# Reading an antibody interface on a cupin domain-containing protein

Target, a cupin domain-containing protein from Alphaproteobacteria: MKKISVPDRLSGIDPTGPDILGQFAVSGSAMVGLVHIPAGSTDHFWERHGDGDEILYVLEGRACFTALSEDGSPTVKDAAPGDLLILARNEAHQAHIQKDLRLIFITPQEGNEAWTDDPSVTPRH

Starting design, an antibody Fv with chains HC and LC, each numbered sequentially from its own first residue: VH: EVQLQQSGAELVRPGASVKLSCKASGYNFLLSKVHWVKQTPVHGLEWIGAIFLVVDYTVYNQKFKGKATLTADISSTTAYMELRSLTSEDSAVYFCISYAADKRAAYWGQGTTLTVSS VL: DIVMTQSPSSLAVSAGEKVTLSCKSSQSVYSFIYGADLLAWYQQKPGLSPTLLIYWASTRYSGVPDRFTGSGSGTDFTLTITSVQAEDLAVYYCKQSFIGTTFGGGTKLEIK

The two are predicted to dock like this:
Amino acid sequence: MKKISVPDRLSGIDPTGPDILGQFAVSGSAMVGLVHIPAGSTDHFWERHGDGDEILYVLEGRACFTALSEDGSPTVKDAAPGDLLILARNEAHQAHIQKDLRLIFITPQEGNEAWTDDPSVTPRH
Amino acid sequence: EVQLQQSGAELVRPGASVKLSCKASGYNFLLSKVHWVKQTPVHGLEWIGAIFLVVDYTVYNQKFKGKATLTADISSTTAYMELRSLTSEDSAVYFCISYAADKRAAYWGQGTTLTVSS
Amino acid sequence: DIVMTQSPSSLAVSAGEKVTLSCKSSQSVYSFIYGADLLAWYQQKPGLSPTLLIYWASTRYSGVPDRFTGSGSGTDFTLTITSVQAEDLAVYYCKQSFIGTTFGGGTKLEIK
Repeated sequence: MKKISVPDRLSGIDPTGPDILGQFAVSGSAMVGLVHIPAGSTDHFWERHGDGDEILYVLEGRACFTALSEDGSPTVKDAAPGDLLILARNEAHQAHIQKDLRLIFITPQEGNEAWTDDPSVTPRH
Repeated sequence: EVQLQQSGAELVRPGASVKLSCKASGYNFLLSKVHWVKQTPVHGLEWIGAIFLVVDYTVYNQKFKGKATLTADISSTTAYMELRSLTSEDSAVYFCISYAADKRAAYWGQGTTLTVSS
Repeated sequence: DIVMTQSPSSLAVSAGEKVTLSCKSSQSVYSFIYGADLLAWYQQKPGLSPTLLIYWASTRYSGVPDRFTGSGSGTDFTLTITSVQAEDLAVYYCKQSFIGTTFGGGTKLEIK
């Protein structure tokens, strides 16, 4: 999982060329959308994207994202307005939302998995 | 084998503090989150708060802010709840609940009975 | 915060009778992320920890007898036990998991 402060990168941007924030790969199509996620509403929700990377751009709110490497080692990034997150293909991740989160998402359309650590909130198929 | 073992019953005087423990084994404690719940005949189950271990973040029910403090020791795989300024209103059974990411499951402790009496 | 209100607070019935327990939330508990109403029912037998009966308002957890039926959506939810058995002596709690975690006050079921 990568976190990039867009405002910080903008403050140093050179008009002679673009600042490449990262590379993004998807097998097939991706959805581009807007979402409002209430605080405390995803604390049990885990997901991964088998067909590609996910980009999240935080417009409003505050959240901590946890992503797991293949060996299960966690990485934690605190996300605030202006932060861009790149969640790699197959990287399992969870969000703990502290303030209602409004974001742009770019997510692979297919190959997505979700699960929970609370059987009382198990995702539908 | 997953186990979530709570500390034994407590009998304490008003005005004291108590620290209850919840010892975990058999799953990845760091990737878990531990919730605490109060149970009384009058109010039933009341959610106190949770500690999210990997992000080191604690959230409280507003009713229990200032009463309860949630901590954890990763090395001993133990979660703690301290209750301060005890009154008879704090007499209850307290449960810990651990949500284990690697098990995709929730586990309840057996409960700890706290009695606050003169 | 979402407030969960259960009724009745207690009831006593004879074995074989049908009972209906109510749970109401102060706001919708539907999550588009999970694709469901995040309303669960728990059973707590005397001296034991609570156990999950129903999730997504109406889905029985594994091993739960068919006599337990959850229904409702949005803010109004019901647990129905169609033929109460002696072993159903318990306190029944609803729980919302949409925004944080909130339990109802519980309903005590006694068997005459």

Everything said here about structure or binding comes from computation; no experiment has yet checked any of it.

## CDR-H3 and CDR-H2

What happens when one large aromatic replaces another in CDR-H3, through the edit HC Y99W?

Result: the Y99W mutant is predicted to be strongly damaging, so the starting design remains the best design so far. In that design, HC Tyr99 lies against target His44, Asp117 and Asp118. For Trp99 the model settles on no trustworthy placement, so there are no new contacts to compare. Tryptophan is bulkier than tyrosine and lacks its hydroxyl, and either difference might matter here.

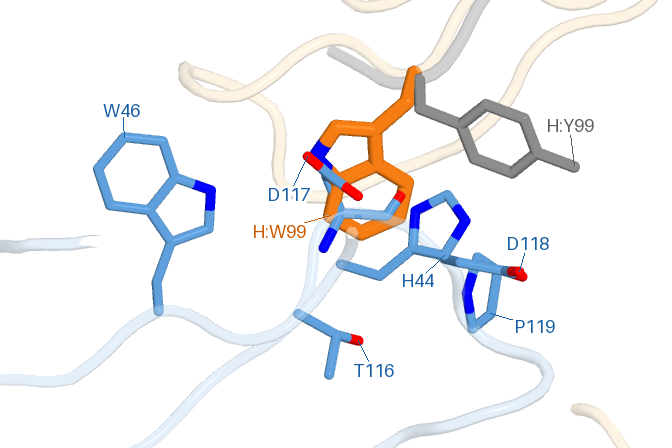
HC Y99W, laid onto the earlier design's pose, with the old side chain in gray, the new one in orange and target residues including His44, Asp117 and Asp118 in blue. In every panel, a dashed line is a polar contact in that particular model; the text goes by what most predictions agree on, which may be fewer bonds.

Next, CDR-H2. What does one extra carbon do in the edit HC V55I?

Result: this mutant outperforms its parent in silico and becomes the best design so far. HC Val55 touches target Cys64 and Val76; Ile55 keeps both and reaches His96 as well. The likely reason is the larger apolar surface. Other contacts shift too: HC Arg104 gains a salt bridge with target Glu113, LC Tyr34 gains a hydrogen bond to the backbone of target His44, and HC Tyr57 loses its contact with target Gln98.

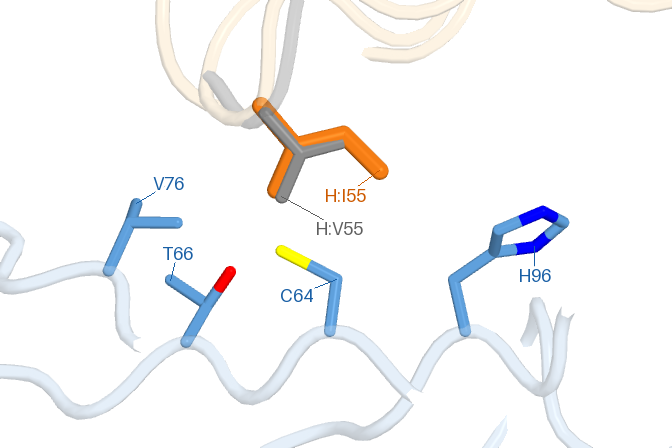
HC V55I, shown with target Cys64, Thr66, Val76 and His96.

## CDR-L1 and CDR-H2

Can a long, charged side chain stand in for an aromatic one in CDR-L1? The edit is LC Y34K.

Result: it is computed to be unfavorable, and the V55I design is kept. LC Tyr34 hydrogen-bonds to the backbone of target His44 and Phe45 and rests against Phe45, Thr116 and Val121. Lys34 retains only the contact with Phe45. Lysine has no aromatic ring and carries a charge, which probably suits these largely apolar neighbors less well. Nearby, LC Phe32 loses target Val35, LC Ile33 loses Phe45 and LC Ile99 loses Pro38.

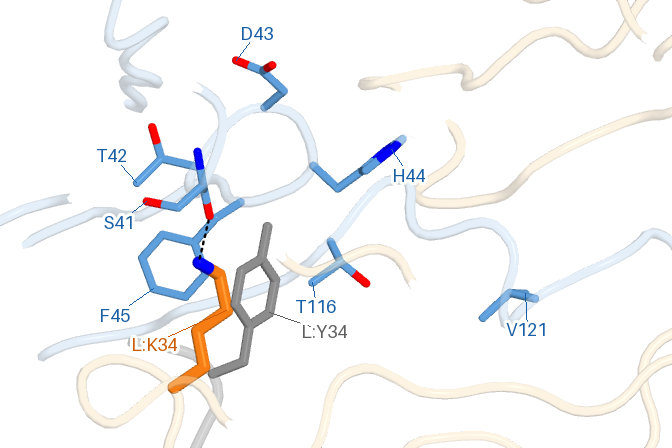
LC Y34K, shown with target residues including His44, Phe45, Thr116 and Val121.

Now two edits arrive together: HC I55L in CDR-H2 and HC A100T in CDR-H3. Does the shape of an apolar side chain matter when its size stays the same, and does a small polar residue help next door?

Result: the pair is predicted to be advantageous, and this double mutant becomes the best design so far. Leu55 touches the same three target residues as Ile55: Cys64, Val76 and His96. Thr100, like Ala100 before it, makes only marginal contact with target Asp117. The one listed loss is between HC Val54 and target Thr66. The contacts therefore do not explain the gain, and neither edit can claim it alone.

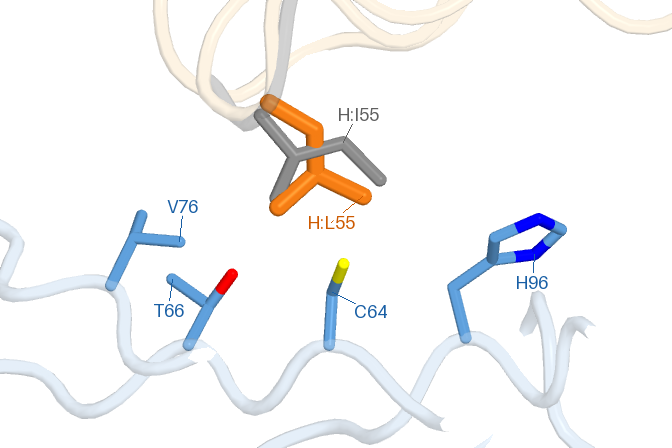
HC I55L, shown with target Cys64, Thr66, Val76 and His96.

What if position 55 becomes small and polar while CDR-L1 gains a ring? The edits are HC L55S and LC L38F.

Result: together they are computed to be highly unfavorable, and the best design so far stands. Ser55 just grazes target Cys64 and no longer reaches Val76 or His96. LC Phe38 exchanges its predecessor's contact with target Val121 for one with Phe45. LC Tyr34 gains a hydrogen bond to target Glu47, but LC Phe32 loses Val35, and LC Ile33 loses Thr42 and Phe45. Serine offers little apolar surface, a plausible part of the problem, though the pairing prevents a firm verdict on either edit.

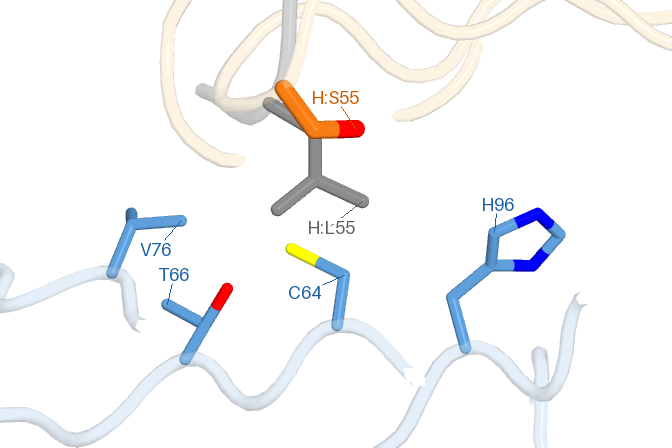
HC L55S, shown with target Cys64, Thr66, Val76 and His96.

## CDR-L3, CDR-H2 and CDR-L1

Glycine has no side chain. What changes when CDR-L3 receives a large one, through the edit LC G100Y?

Result: the G100Y mutant outperforms its parent in silico and is carried forward as the best design so far. LC Gly100 offers a backbone-to-backbone hydrogen bond with target Gly40. Tyr100 keeps that bond and adds contacts with Ala39, Gly40 and His96, so the new aromatic surface is the likely benefit. Elsewhere, HC Ala106 now meets target Asp118, LC Tyr42 hydrogen-bonds to Ser120, and LC Tyr34 trades Thr116 for Pro123.

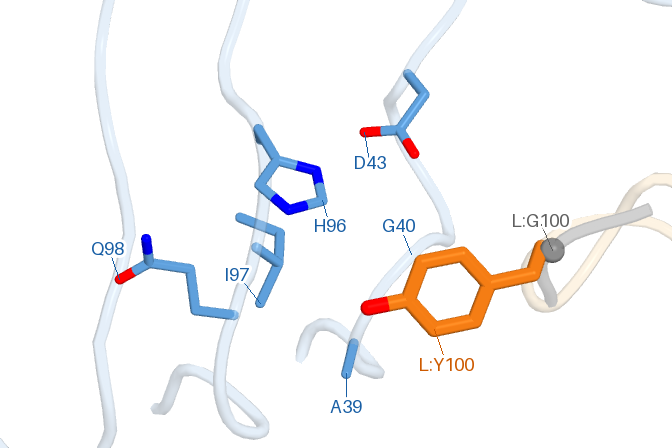
LC G100Y, shown with target residues including Ala39, Gly40 and His96.

Would isoleucine serve again at HC position 55, this time alongside a slightly larger residue in CDR-H3? The edits are HC L55I and HC A101V.

Result: the double mutant is predicted to be severely damaging, and its parent is retained. Yet Ile55 still meets target Cys64, Val76 and His96, and Val101 still meets Trp46, as Ala101 does. Some surrounding contacts move: HC Ala106 exchanges target Asp118 for Pro119, HC Val54 regains Thr66, LC Tyr34 loses Pro123 and LC Tyr42 loses its hydrogen bond to Ser120. None of this clearly accounts for so large a drop, and the two edits cannot be separated.

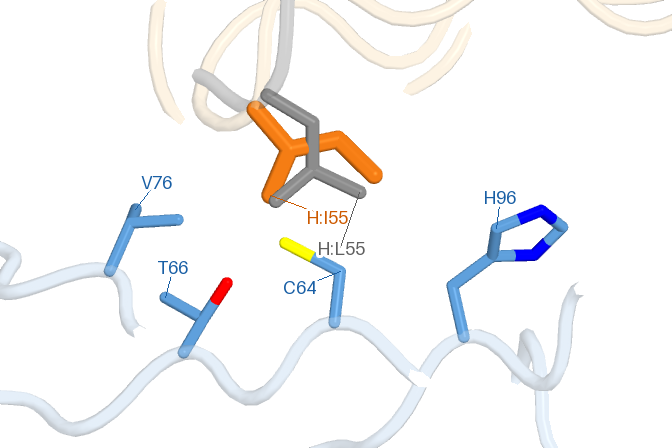
HC L55I, shown with target Cys64, Thr66, Val76 and His96.

How much does CDR-L1 depend on an apolar residue at position 33? The edit is LC I33T.

Result: this mutant underperforms in silico by a wide margin, leaving the best design so far unchanged. LC Ile33 touches target Ile37, Thr42 and Phe45, whereas Thr33 keeps only Phe45. Threonine is smaller and more polar, which likely weakens the apolar contact. Three other contacts vanish: HC Ala106 with target Asp118, LC Phe32 with Val35, and LC Ser97 with Val121.

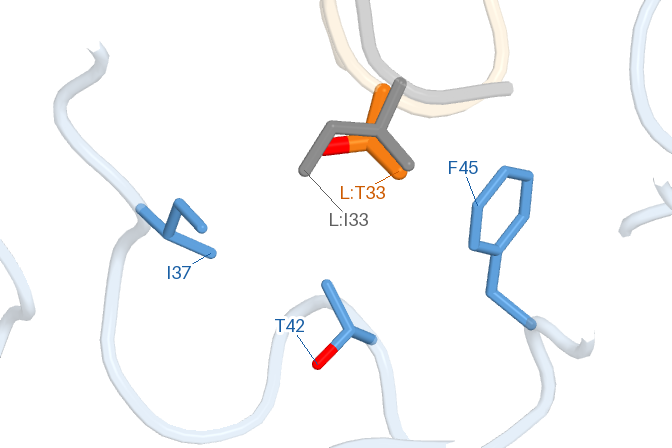
LC I33T, shown with target Ile37, Thr42 and Phe45.

## CDR-H3 and CDR-L3

What follows when CDR-H3 loses a methyl group and CDR-L3 loses an aromatic ring? The edits are HC A106G and LC F98P.

Result: the combination is computed to be highly unfavorable, and it is not carried forward. HC Ala106 lies against target Asp118; Gly106 instead forms a backbone-to-backbone hydrogen bond with Asp117. LC Phe98 covers target Pro38 and Ser41, while Pro98 makes only fleeting contact with Gly40 and Ser41. Losing the aromatic surface may be costly, but the trial does not isolate it. LC Ile33 also loses target Ile37, LC Ser97 loses Val121 and LC Tyr100 loses His96.

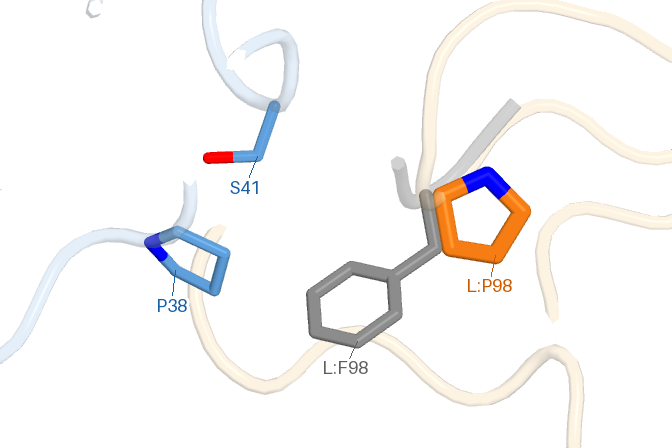
LC F98P, shown with target Pro38 and Ser41.

And if the ring at LC position 98 stays but gains a hydroxyl, as in the edit LC F98Y?

Result: the F98Y mutant is predicted to be damaging, so its parent remains the best design so far. Tyr98 keeps target Ser41 but loses Pro38. The added polarity may suit the position beside that proline less well. Contacts also disappear between HC Ala106 and target Asp118, LC Tyr42 and Ser120, and LC Ser97 and Val121.

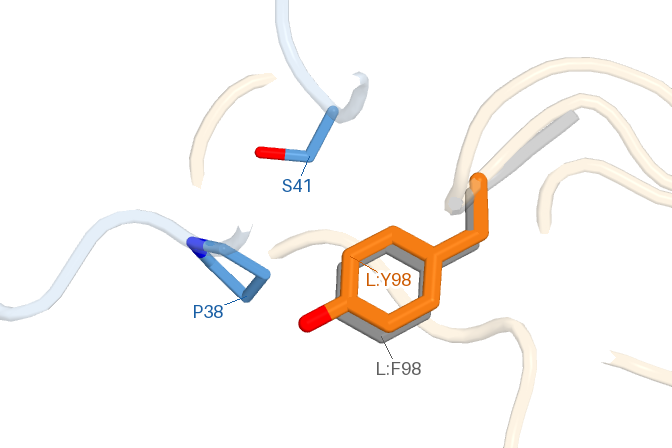
LC F98Y, shown with target Pro38 and Ser41.

## CDR-H1 and CDR-L1

Is the charge at HC position 33 needed, or will an apolar side chain do? The edit is HC K33L, in CDR-H1.

Result: K33L is computed to be highly unfavorable and is set aside. HC Lys33 forms a salt bridge with target Asp117 and hydrogen bonds to Gln94 and to the backbone of Asp43. Leu33 merely touches Asp43 and His44. An uncharged, apolar side chain cannot replace those polar interactions, which probably explains much of the loss. HC Arg104 gains a salt bridge with target Glu113 and LC Leu38 gains Phe45, while HC Tyr57 loses Gln98, HC Ala106 loses Asp118 and LC Ile33 loses Thr42.

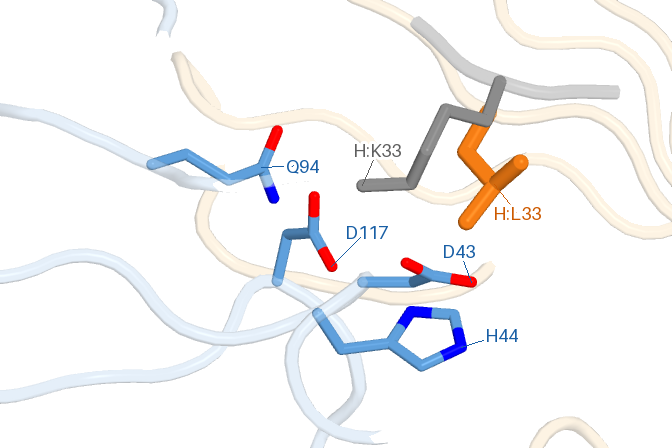
HC K33L, shown with target Asp43, His44, Gln94 and Asp117.

What does an edit do where the binder has no steady contact with the target? Consider LC V29L, in CDR-L1.

Result: it is predicted to be tolerated, with essentially no change, and the existing best design is kept. Neither Val29 nor Leu29 makes a lasting target contact, which fits the neutral outcome. Still, LC Ile33 loses target Ile37, and LC Phe98 loses Pro38 and Ser41 in this model. A list of contacts is evidence, not a score sheet.

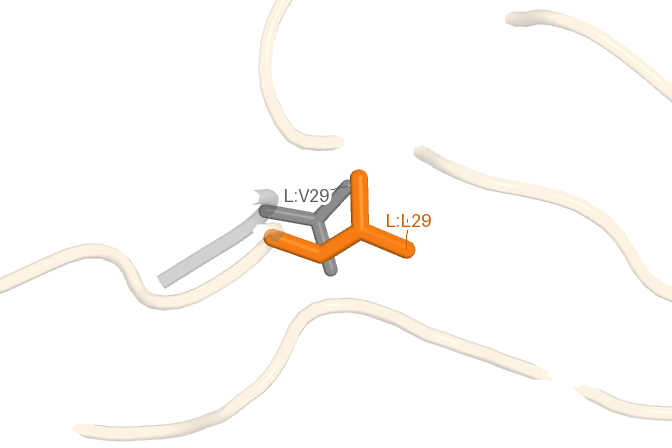
LC V29L, with no target residue close enough to be drawn.

If threonine is too little at LC position 33, is phenylalanine better? The edit is LC I33F.

Result: the I33F mutant underperforms in silico, and Ile33 stays. Phe33 touches the same target residues, Ile37, Thr42 and Phe45, so its own contacts do not explain the decline; its greater bulk may fit less well. LC Gly35 gains a hydrogen bond from its backbone to target Arg124, but LC Tyr34 loses His44, LC Tyr42 loses Ser120 and LC Ser97 loses Val121.

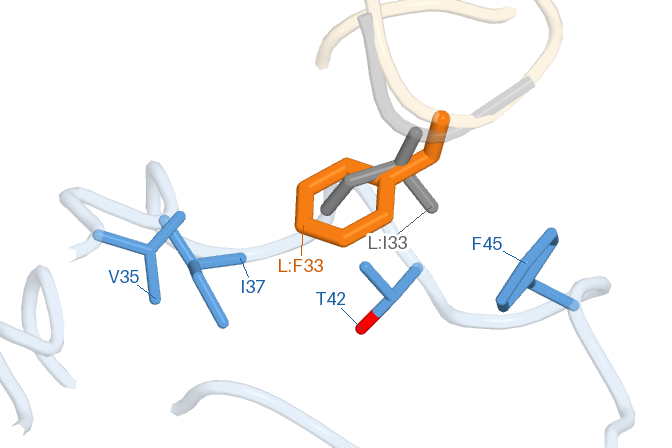
LC I33F, shown with target Val35, Ile37, Thr42 and Phe45.

## CDR-H2 with CDR-L1

Could an aromatic residue work at HC position 55, with a histidine introduced in CDR-L1? The edits are HC L55Y and LC A40H.

Result: the pair is predicted to be strongly damaging, and the best design so far is unchanged. Tyr55 still meets target Cys64, Val76 and His96. LC Ala40 has only a marginal contact with target Ser120, and His40 has no steady one. LC Tyr34 gains Thr116 and LC Tyr55 gains Pro119 and Val121, while HC Lys33 loses its hydrogen bond to Gln94, HC Ala106 loses Asp118 and LC Ile33 loses Thr42. Tyrosine's size and polarity may be a poor match at position 55, but the paired edit leaves that open.

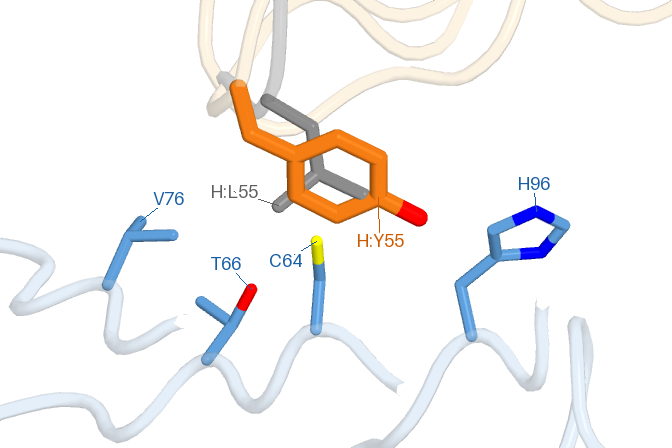
HC L55Y, shown with target Cys64, Thr66, Val76 and His96.

## The assembled interface

The overall best is the design that took up LC G100Y. Relative to the start it carries HC V55L, HC A100T and LC G100Y, and it is predicted to be far better than the starting design.

Final design: VH: EVQLQQSGAELVRPGASVKLSCKASGYNFLLSKVHWVKQTPVHGLEWIGAIFLVLDYTVYNQKFKGKATLTADISSTTAYMELRSLTSEDSAVYFCISYTADKRAAYWGQGTTLTVSS VL: DIVMTQSPSSLAVSAGEKVTLSCKSSQSVYSFIYGADLLAWYQQKPGLSPTLLIYWASTRYSGVPDRFTGSGSGTDFTLTITSVQAEDLAVYYCKQSFIYTTFGGGTKLEIK

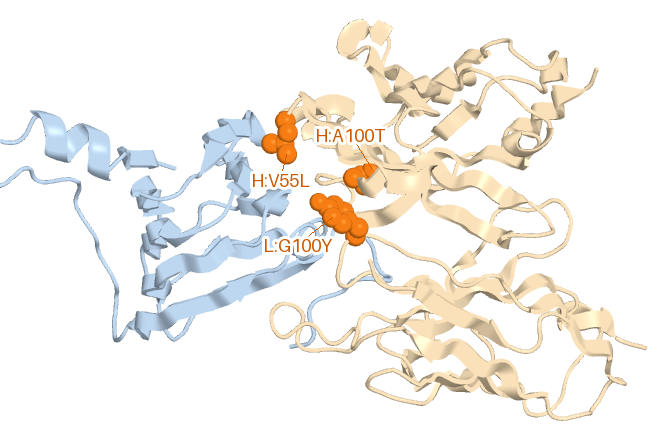
The whole final complex, with the target in pale blue, the binder in pale orange and the side chains that differ from the start as orange spheres.

## What this target wants from a binder

The predictions favor a positive charge at HC position 33, where lysine faces target Asp117, and they disfavor an apolar replacement. At HC position 99 they favor tyrosine over tryptophan.

HC position 55 favors a medium-sized apolar side chain against target Cys64, Val76 and His96. Isoleucine is favored over valine in a clean comparison. Leucine's advantage over isoleucine is less certain, as are the apparent penalties for serine and tyrosine, because each came with a second edit.

On the light chain, position 34 favors tyrosine, which combines aromatic surface with hydrogen bonding, over lysine. Position 33 favors isoleucine: both the smaller, more polar threonine and the bulkier phenylalanine are predicted to be worse. Position 98 favors phenylalanine over tyrosine beside target Pro38, and proline looks poor there, though it was tested only in a pair. Position 100 favors tyrosine over glycine, adding surface against target Ala39, Gly40 and His96.

In short, the predictions favor apolar or aromatic surface where the target is largely apolar, and charge opposite its acidic residues. They advise against polar or oversized substitutions at well-matched apolar positions, and they suggest expecting little from edits that never meet the target.